User: The target is acyl-coenzyme A thioesterase 13 from Panagrolaimidae.

Target sequence: MAEDGNSSSNDYFEYLVESINRLQGAQNFNRVATALIPVAATEDSVTCELTVANEHCNEKETLHGGQTVALVDIVTARAAGVTIRDMPMVSIDLSTSFMLPVPKGETLIIHATVLKKGRSMVFTECEFRRKSDNKLVCKGKHNIALLPYLKEKNPNIRQF

Starting minibinder: MRLRDYSYSMLRAIERNLRRFQAVLEEAGAATESERAALEFYARKIREIRAILRRMRAEGRAPAP

Predicted complex (target, then binder):
């Protein structure tokens, strides 16, 4: 099957880009992810990049573990979002396994995938890799509950 | 949300972010097919936004400098 690329017909990537742009100016905790760069999306996956800057680091000038967890949360939620549009969601379980440190200045490739879409839950995972050598630095999982009642009560409620 | 639904100042902010996304991928060399496709998408959206902004300025809908 020929891939149509990121032309005018690539609806999933456009949705991802818009959701990442909404982080700009966020007054909530998601403001910590404003450095994310969207790179790709399919019906069940997203890929973003983030170059580690001082604000993402611990005192050793490597990526802070809490910043990593926040990125797992935010990017896997975007993967769920491109898969199930306009559905309010809430985190049920969020886990992260750390494998390698990431120094300041390194670029992360964050790839998040929907593993399973159930009736009331979406199960996602992600991998973080260093762009310089493609080594796996983190794996995350995020289980998300769907909130159709909130959608029915307020059809304009924001998904994120 | 459609680009035409945003205010002038919001469209300026969106364009700035798209240019930042573009610059980051260009600096990295855009080695993968996905990165090259993303660059084409960013360029297209930037052109679209600039056209809307030009129309708004011509119609007197831009905020004062």
């Amino acid at each position: 099957m020929a891939e149509d690329g990121n032309s005018s017909s690539n609806d999933y990537f456009e949705y991802l880009v818009e959701s990442i742009n909404r982080l700009q100016g966020a007054q909530n905790f998601n403001r910590v992810a404003t450095a994310l760069i969207p790179v790709a999306a399919t019906e069940d996956s997203v890929t973003c990049e983030l170059t580690v800057a001082n604000e993402h680091c611990n005192e050793k000038e490597t990526l802070h573990g809490g910043q990593t967890v926040a990125l797992v949360d935010i990017v896997t939620a975007r993967a769920a979002g491109v898969t199930i549009r306009d559905m309010p969601m809430v985190s049920i379980d969020l886990s992260t396994s750390f494998m390698l440190p990431v120094p300041k200045g390194e670029t992360l490739i964050i790839h998040a995938t929907v593993l399973k879409k159930g009736r009331s839950m979406v199960f996602t995972e992600c991998e973080f890799r260093r762009k310089s050598d493609n080594k796996l630095v983190c794996k995350g999982k995020h289980n998300i509950a769907l909130l159709p009642y909130l959608k029915e009560k307020n059809p304009n409620i924001r998904q994120f | 949300m459609r680009l035409r639904d945003y205010s002038y100042s919001m469209l300026r902010a969106i364009e700035r972010n798209l240019r930042r996304f573009q610059a980051v991928l260009e600096e990295a060399g855009a080695a993968t097919e996905s990165e090259r496709a993303a660059l084409e998408f960013y360029a297209r959206k930037i052109r679209e936004i600039r056209a809307i902004l030009r129309r708004m300025r011509a119609e007197g809908r831009a905020p004062a400098p």

Model: All structures and outcomes here are computed predictions, not measurements, and real binding may differ.

User: The binder's Phe21 rests against target Ile37 and Pro38, while its Tyr42 touches target Phe13 and hydrogen-bonds to Pro38's backbone. Would you expect Phe21Asn + Tyr42Trp to destabilise the complex?

Model: Yes, it is likely greatly destabilised, and no reliable binding pose emerges. Asparagine probably suits the nonpolar patch poorly, and tryptophan adds bulk without tyrosine's hydroxyl. Either could be responsible.

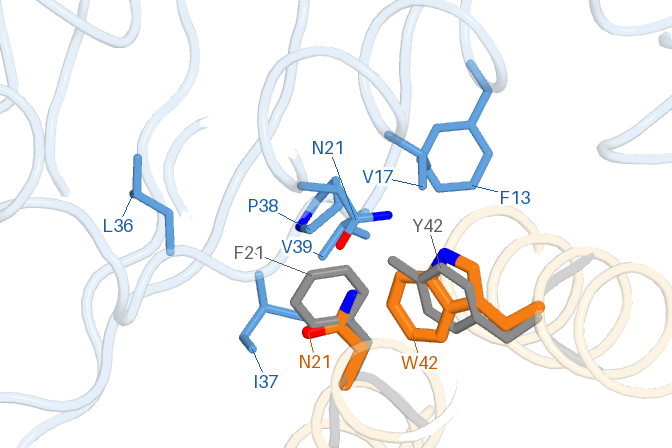
Phe21Asn + Tyr42Trp overlaid on the earlier pose, with old side chains gray, new ones orange and target residues, including Phe13, Ile37 and Pro38, blue. The close-ups each come from a single predicted structure, whose polar contacts are dashed; only those that persist from model to model count as bonds in the text.

User: In binder helix 2, Ala37 has no lasting contact, while Ala38 meets target Phe13 and Val39. How would you categorise Ala37Arg + Ala38Glu for affinity?

Model: Strongly affinity-reducing, by prediction, with no dependable pose. Glutamate may be too large and charged for Ala38's hydrophobic niche, though the arginine could contribute.

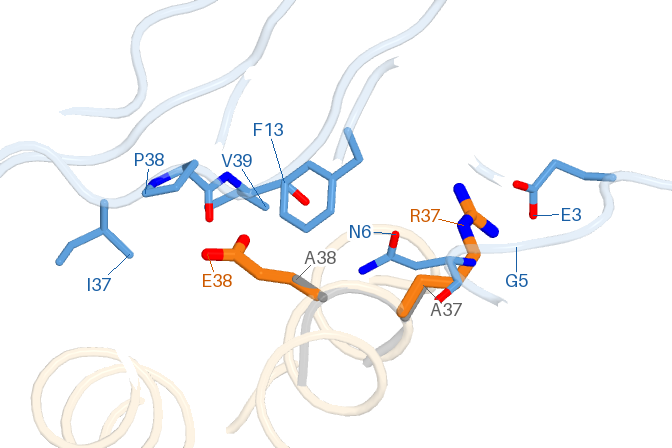
Ala37Arg + Ala38Glu overlaid on the earlier pose, near target Phe13 and Val39.

User: Binder loop residue Tyr6 hydrogen-bonds to target Glu18. Would Tyr6Gly + Phe21Tyr, which also alters the ring against target Ile37 and Pro38, hurt binding?

Model: Yes, it's predicted to hurt badly, leaving the placement uncertain. Glycine cannot make that side-chain bond, and the added hydroxyl may be costly to bury, but their effects can't be separated.

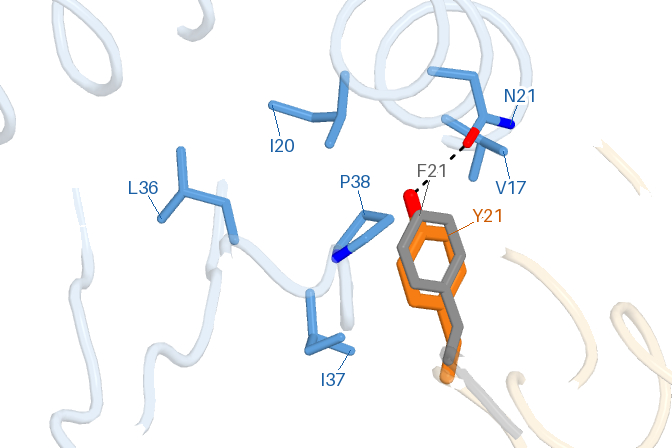
Phe21Tyr beside target Ile20, Ile37 and Pro38.

User: With Phe21Leu alone, at that same contact, is binding tightened or loosened?

Model: Greatly loosened, by the look of the prediction, which settles on no pose. Hydrophobicity alone seems insufficient: the patch probably needs phenylalanine's reach and flat face.

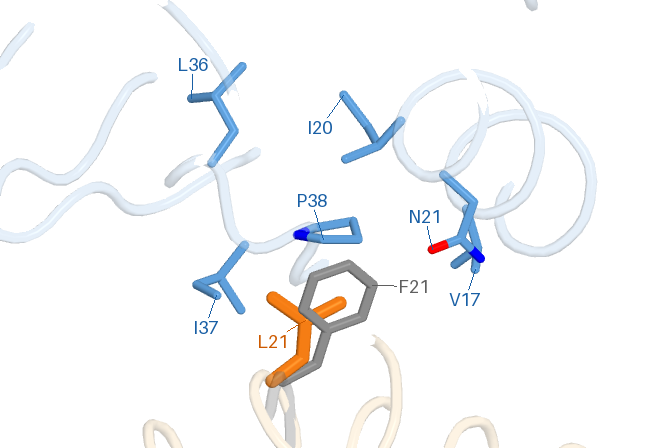
Phe21Leu overlaid on the earlier pose, near target Ile37 and Pro38.

User: Binder Tyr42 contacts target Phe13 and Pro38, while binder Arg44 has no regular partner. Would Tyr42Met + Arg44Glu destabilise the complex?

Model: Yes, likely severely, and no credible pose appears. Methionine offers neither an aromatic ring nor a hydroxyl for the target backbone, which may explain it, although the charge reversal could also matter.

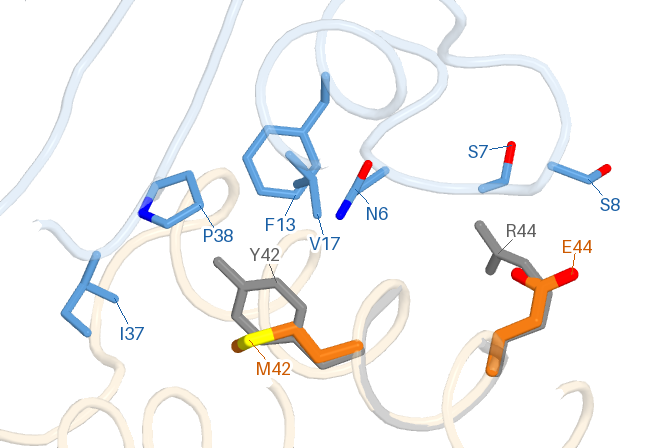
Tyr42Met + Arg44Glu overlaid on the earlier pose, near target Phe13, Val17 and Pro38.

User: Categorise Phe21Ser + Arg44Ser, replacing the ring on target Ile37 and Pro38 and that same unpartnered arginine.

Model: Predicted to be sharply affinity-reducing, with the pose unresolved. A small, polar serine presumably leaves the hydrophobic patch uncovered, though this pair isolates neither mutation.

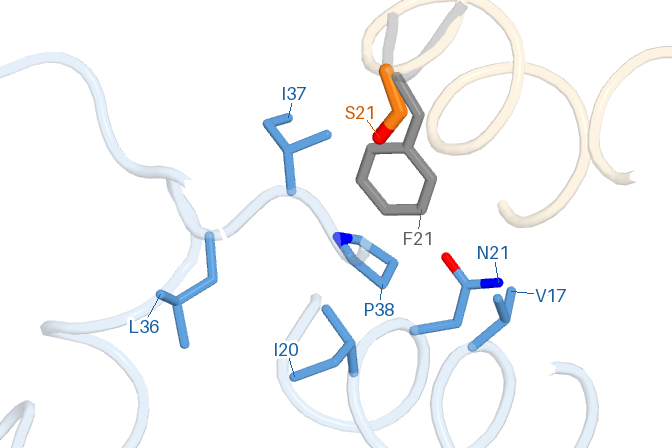
Phe21Ser overlaid on the earlier pose, near target Ile20, Ile37 and Pro38.

User: Arg20, in binder helix 1, hydrogen-bonds to the backbone of target Thr34. Would Arg20Asn + Arg44Pro hurt how the binder sticks?

Model: Yes, it's expected to hurt a great deal, and no clear pose remains. Asparagine may be too short to reach that backbone, while proline could distort helix 2 even without touching the target.

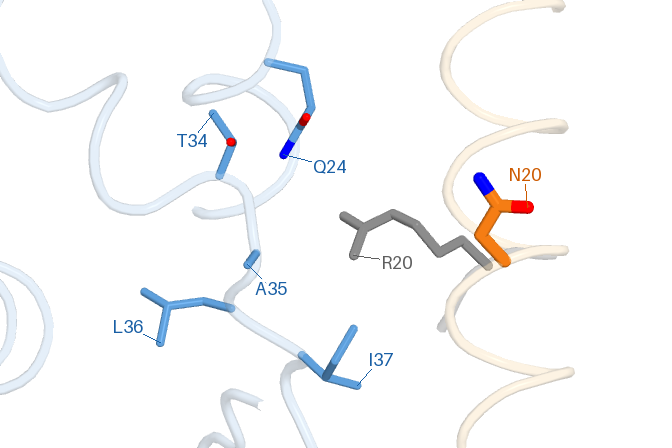
Arg20Asn overlaid on the earlier pose, near target Gln24 and Thr34.

User: With only Arg20Glu, changing that partner of target Thr34, is binding tightened or loosened?

Model: Much loosened, as modelled, with no trustworthy pose. Arginine can donate hydrogen bonds to a backbone carbonyl, whereas negatively charged glutamate cannot, which plausibly accounts for the loss.

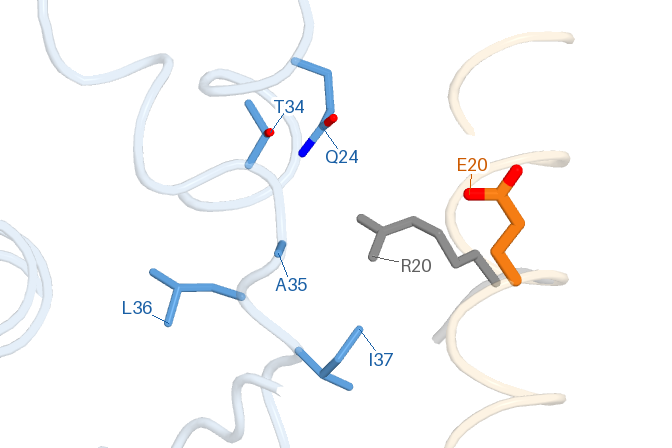
Arg20Glu overlaid on the earlier pose, near target Gln24 and Thr34.

User: Ser34, in binder helix 2, only grazes target Val39 and Ala40. Would you expect Ser34Asp to destabilise the complex?

Model: No, it is likely greatly stabilised, and this mutant becomes the running best. Asp34 settles against target Ala40. Binder Arg20 gains a hydrogen bond to target Gln24, binder Phe21 reaches target Ile20, and the backbone of binder Gly29 bonds to target Lys131, although binder Tyr6 loses its bond to target Glu18. Aspartate often stabilises the beginning of a helix, so it may help seat the whole binder.

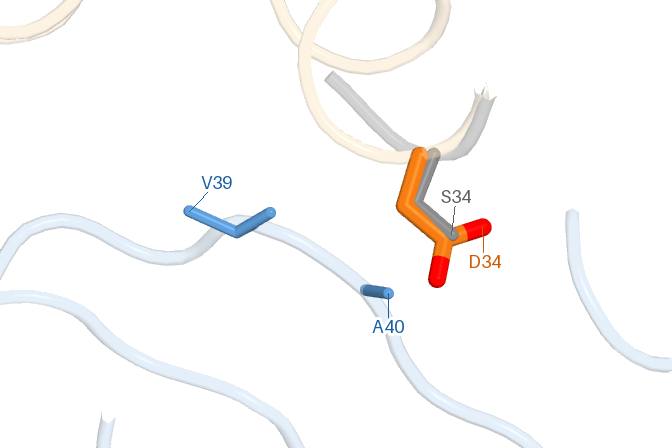
Ser34Asp beside target Val39 and Ala40.

User: Binder Glu35 forms a salt bridge with target Lys131 but lies near the similarly charged target Glu49. How would you categorise Glu35Tyr?

Model: Affinity-reducing, in the prediction. Tyrosine lies against target Val39 and Glu49 and hydrogen-bonds to Glu49 and Lys131, while binder Tyr42 reaches target Val17. However, the recently gained contacts of binder Phe21, Gly29 and Asp34 disappear. Losing the salt bridge and accommodating a ring may cost more than the new bonds return.

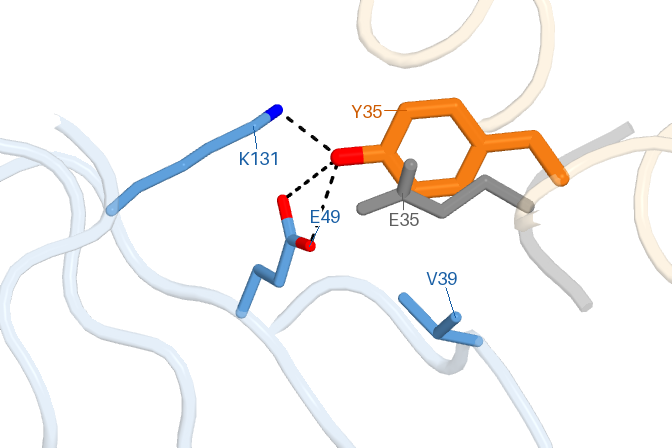
Glu35Tyr beside target Val39, Glu49 and Lys131.

User: In the running best, Phe21 touches target Ile20, Asn21, Ile37 and Pro38. Would Phe21Leu hurt here?

Model: Yes, it's predicted to hurt severely, again without a reliable pose. Asp34 apparently cannot compensate for the missing ring.

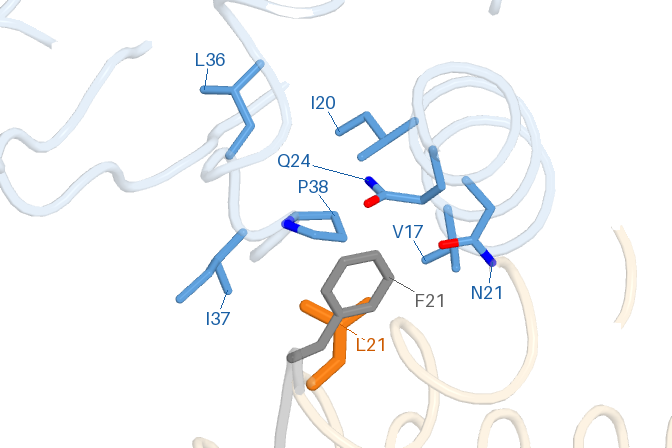
Phe21Leu beside target Ile20, Asn21, Ile37 and Pro38.

User: Glu27, in binder helix 1, makes no consistent target contact. Does Glu27Arg tighten or loosen binding?

Model: Seemingly neither, in the prediction, so it isn't kept. Arginine finds no partner either, suggesting that charge matters little here.

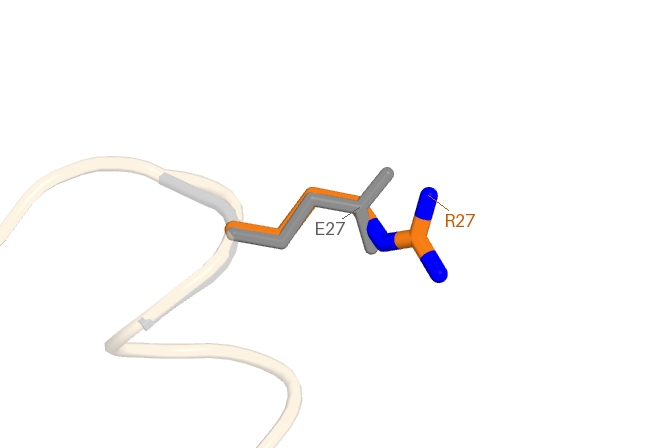
Glu27Arg, with no target residue near enough to draw.

User: Binder loop residue Ala62 also lacks a lasting contact. Would Ala62Lys destabilise the complex?

Model: No, stability likely stays about the same, and the running best is unchanged. The lysine doesn't engage the target and probably sits in solvent.

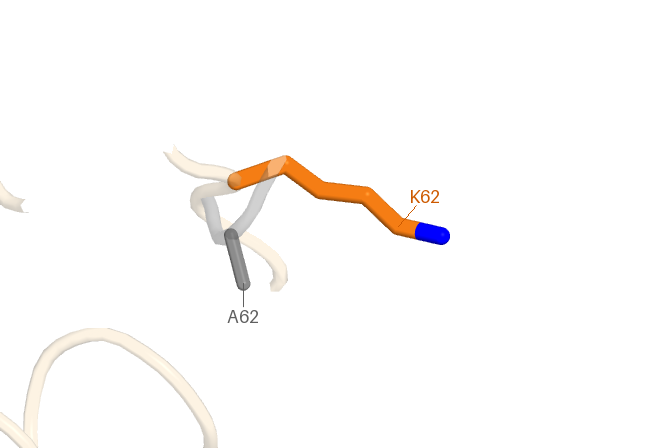
Ala62Lys, with no target residue near enough to draw.

User: Categorise Phe21Leu + Glu27Arg, combining the change against target Ile37 and Pro38 with the one at the unpartnered glutamate.

Model: Expected to be strongly affinity-reducing, with no settled pose. The single mutants point to leucine as the cause, and arginine offers no apparent rescue.

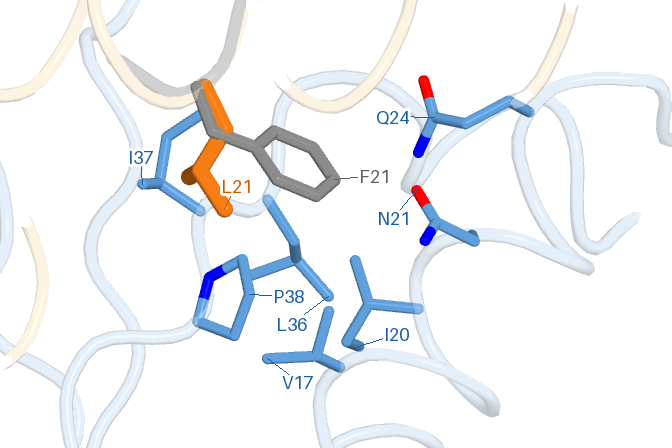
Phe21Leu overlaid on the earlier pose, near target Ile20, Ile37 and Pro38.

User: Ile14, in binder helix 1, just brushes target Asn21, and Glu40, in helix 2, has no stable contact. Would Ile14Thr + Glu40Arg hurt binding?

Model: No, it's predicted to help, actually, and both join Ser34Asp in the running best. Thr14 nestles against target Asn21 and hydrogen-bonds to it. Binder Met1 now touches target Glu14 and Glu18, with a backbone hydrogen bond to Glu14. A hydroxyl probably suits asparagine's amide better than a hydrocarbon does. Arg40 remains unpartnered, but an indirect contribution can't be excluded.

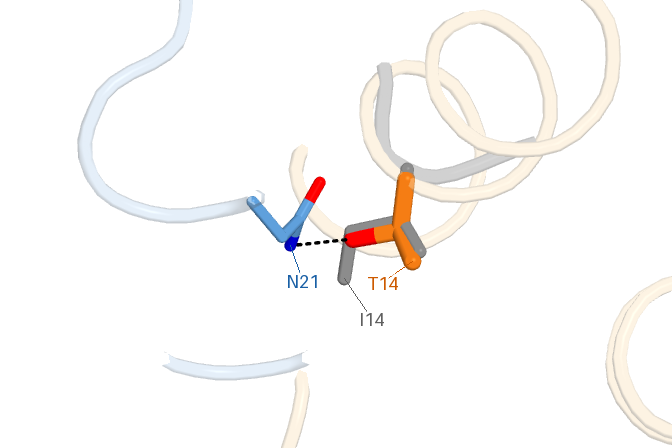
Ile14Thr beside target Asn21.

User: Binder Phe21 now meets target Ile20, Gln24, Ile37 and Pro38, and binder Tyr42 meets target Phe13, Val17 and the Pro38 backbone. With Phe21Ser + Tyr42Trp, is binding tightened or loosened?

Model: Greatly loosened, as computed, with no convincing pose. Serine probably leaves a gap while tryptophan may crowd its neighbours, though their shares are unknown.

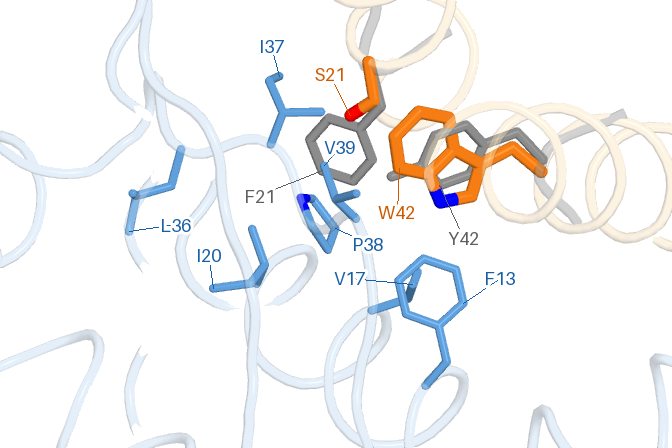
Phe21Ser + Tyr42Trp overlaid on the earlier pose, near target Phe13, Ile37 and Pro38.

User: Binder Leu25 lightly touches target Ile37, Val39, Glu49 and Lys131, while binder Arg40 has no partner. Would Leu25Ser + Arg40Glu destabilise the complex?

Model: Yes, likely by a lot. Neither new residue holds a target contact. Binder Arg20 loses its bond to target Thr34, as does binder Gly29 to target Lys131, although binder Phe21 gains target Val17 and binder Glu35 escapes target Glu49's charge. Glutamate at 40 is tolerated in earlier designs, so suspicion falls on losing Leu25, which may brace the surrounding interface.

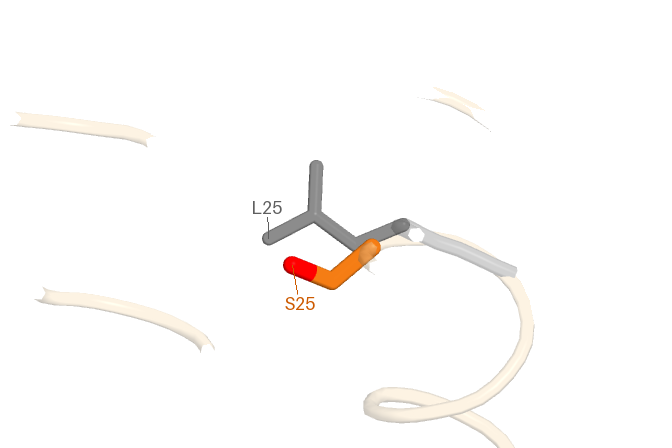
Leu25Ser, with the old binder overlaid on the new pose and no target residue near enough to draw.

User: Ala28, in binder helix 1, skims target Thr51, Thr107 and Lys131. How would you categorise Ala28Gly?

Model: Roughly affinity-neutral, by prediction, and it isn't carried forward. Glycine only grazes target Lys131. Binder Leu25 gains packing against target Ile37, perhaps offsetting the loss of binder Phe21's contact with target Ile20 and binder Gly29's bond to target Lys131.

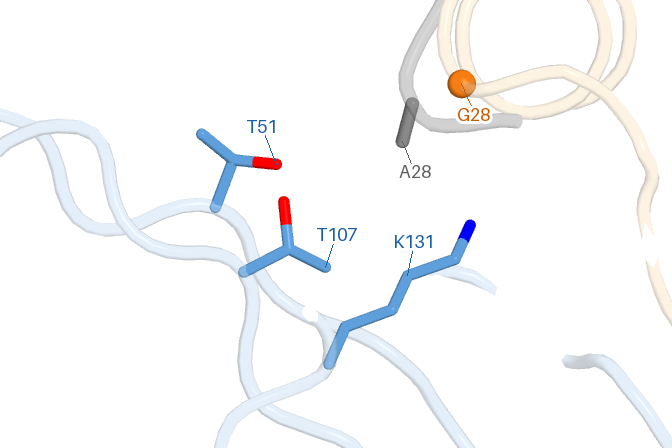
Ala28Gly beside target Thr51, Thr107 and Lys131.

User: Binder Thr14 hydrogen-bonds to target Asn21, and binder Phe21 covers target Ile20, Gln24, Ile37 and Pro38. Would Thr14Lys + Phe21Leu hurt?

Model: Yes, it's predicted to hurt badly. Lysine trades the hydrogen bond for a salt bridge with target Glu18, leucine reaches only target Ile37 and Pro38, and binder Met1 loses its contacts. The smaller footprint fits the other leucine results, though lysine may add to the loss.

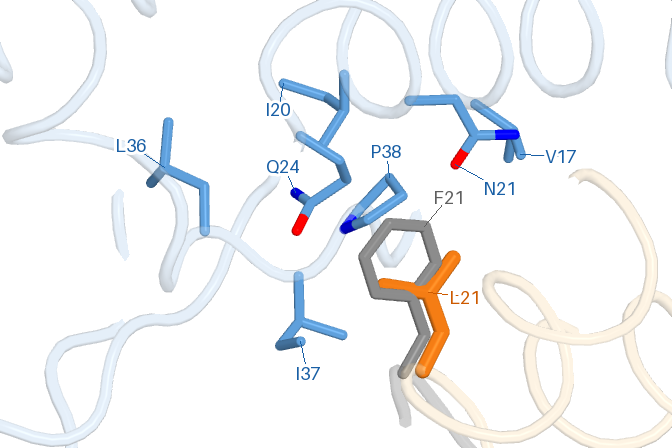
Phe21Leu beside target Ile20, Gln24, Ile37 and Pro38.

User: Which design is best overall?

Model: Ile14Thr + Ser34Asp + Glu40Arg, which is predicted to bind far better than the start and has a confidently modelled interface.

Final sequence: MRLRDYSYSMLRATERNLRRFQAVLEEAGAATEDERAALRFYARKIREIRAILRRMRAEGRAPAP

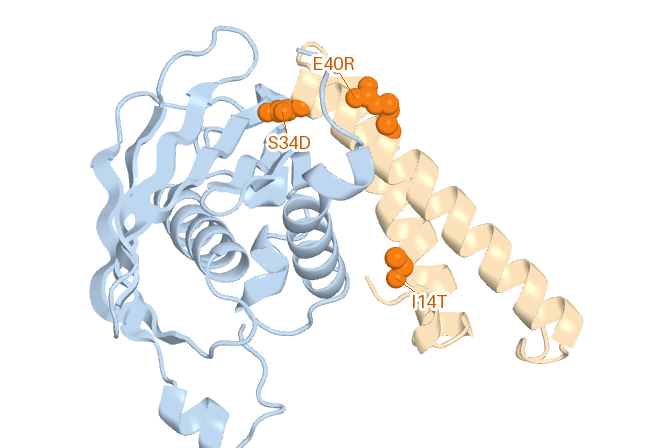
The final complex, with the target pale blue, the binder pale orange and the side chains that differ from the start as orange spheres.

User: What does this target want from a binder?

Model: The predictions favour a hydrophobic centre: phenylalanine at binder position 21 over target Ile20, Ile37 and Pro38, with a small Ala38 and aromatic Phe41 and Tyr42 around target Phe13. Phe21 has the firmest support, since positions 38 and 42 change only in double mutants and 41 is untested.

Around that centre, they favour binder Arg20 donating hydrogen bonds to target Gln24 and the Thr34 backbone, Asp34 beside target Ala40, Glu35 paired with target Lys131, and probably a small, polar Thr14 against target Asn21. Binder Asn17 and Lys45, both untested, add bonds to target Asn21 and Glu14 respectively. Binder positions 27, 28 and 62 appear tolerant.

They disfavour shrinking the binder's Phe21, reversing the charge at 20 or placing tyrosine at 35, and less certainly, putting a charge at 38, serine at 25, proline in helix 2, or methionine or tryptophan at 42.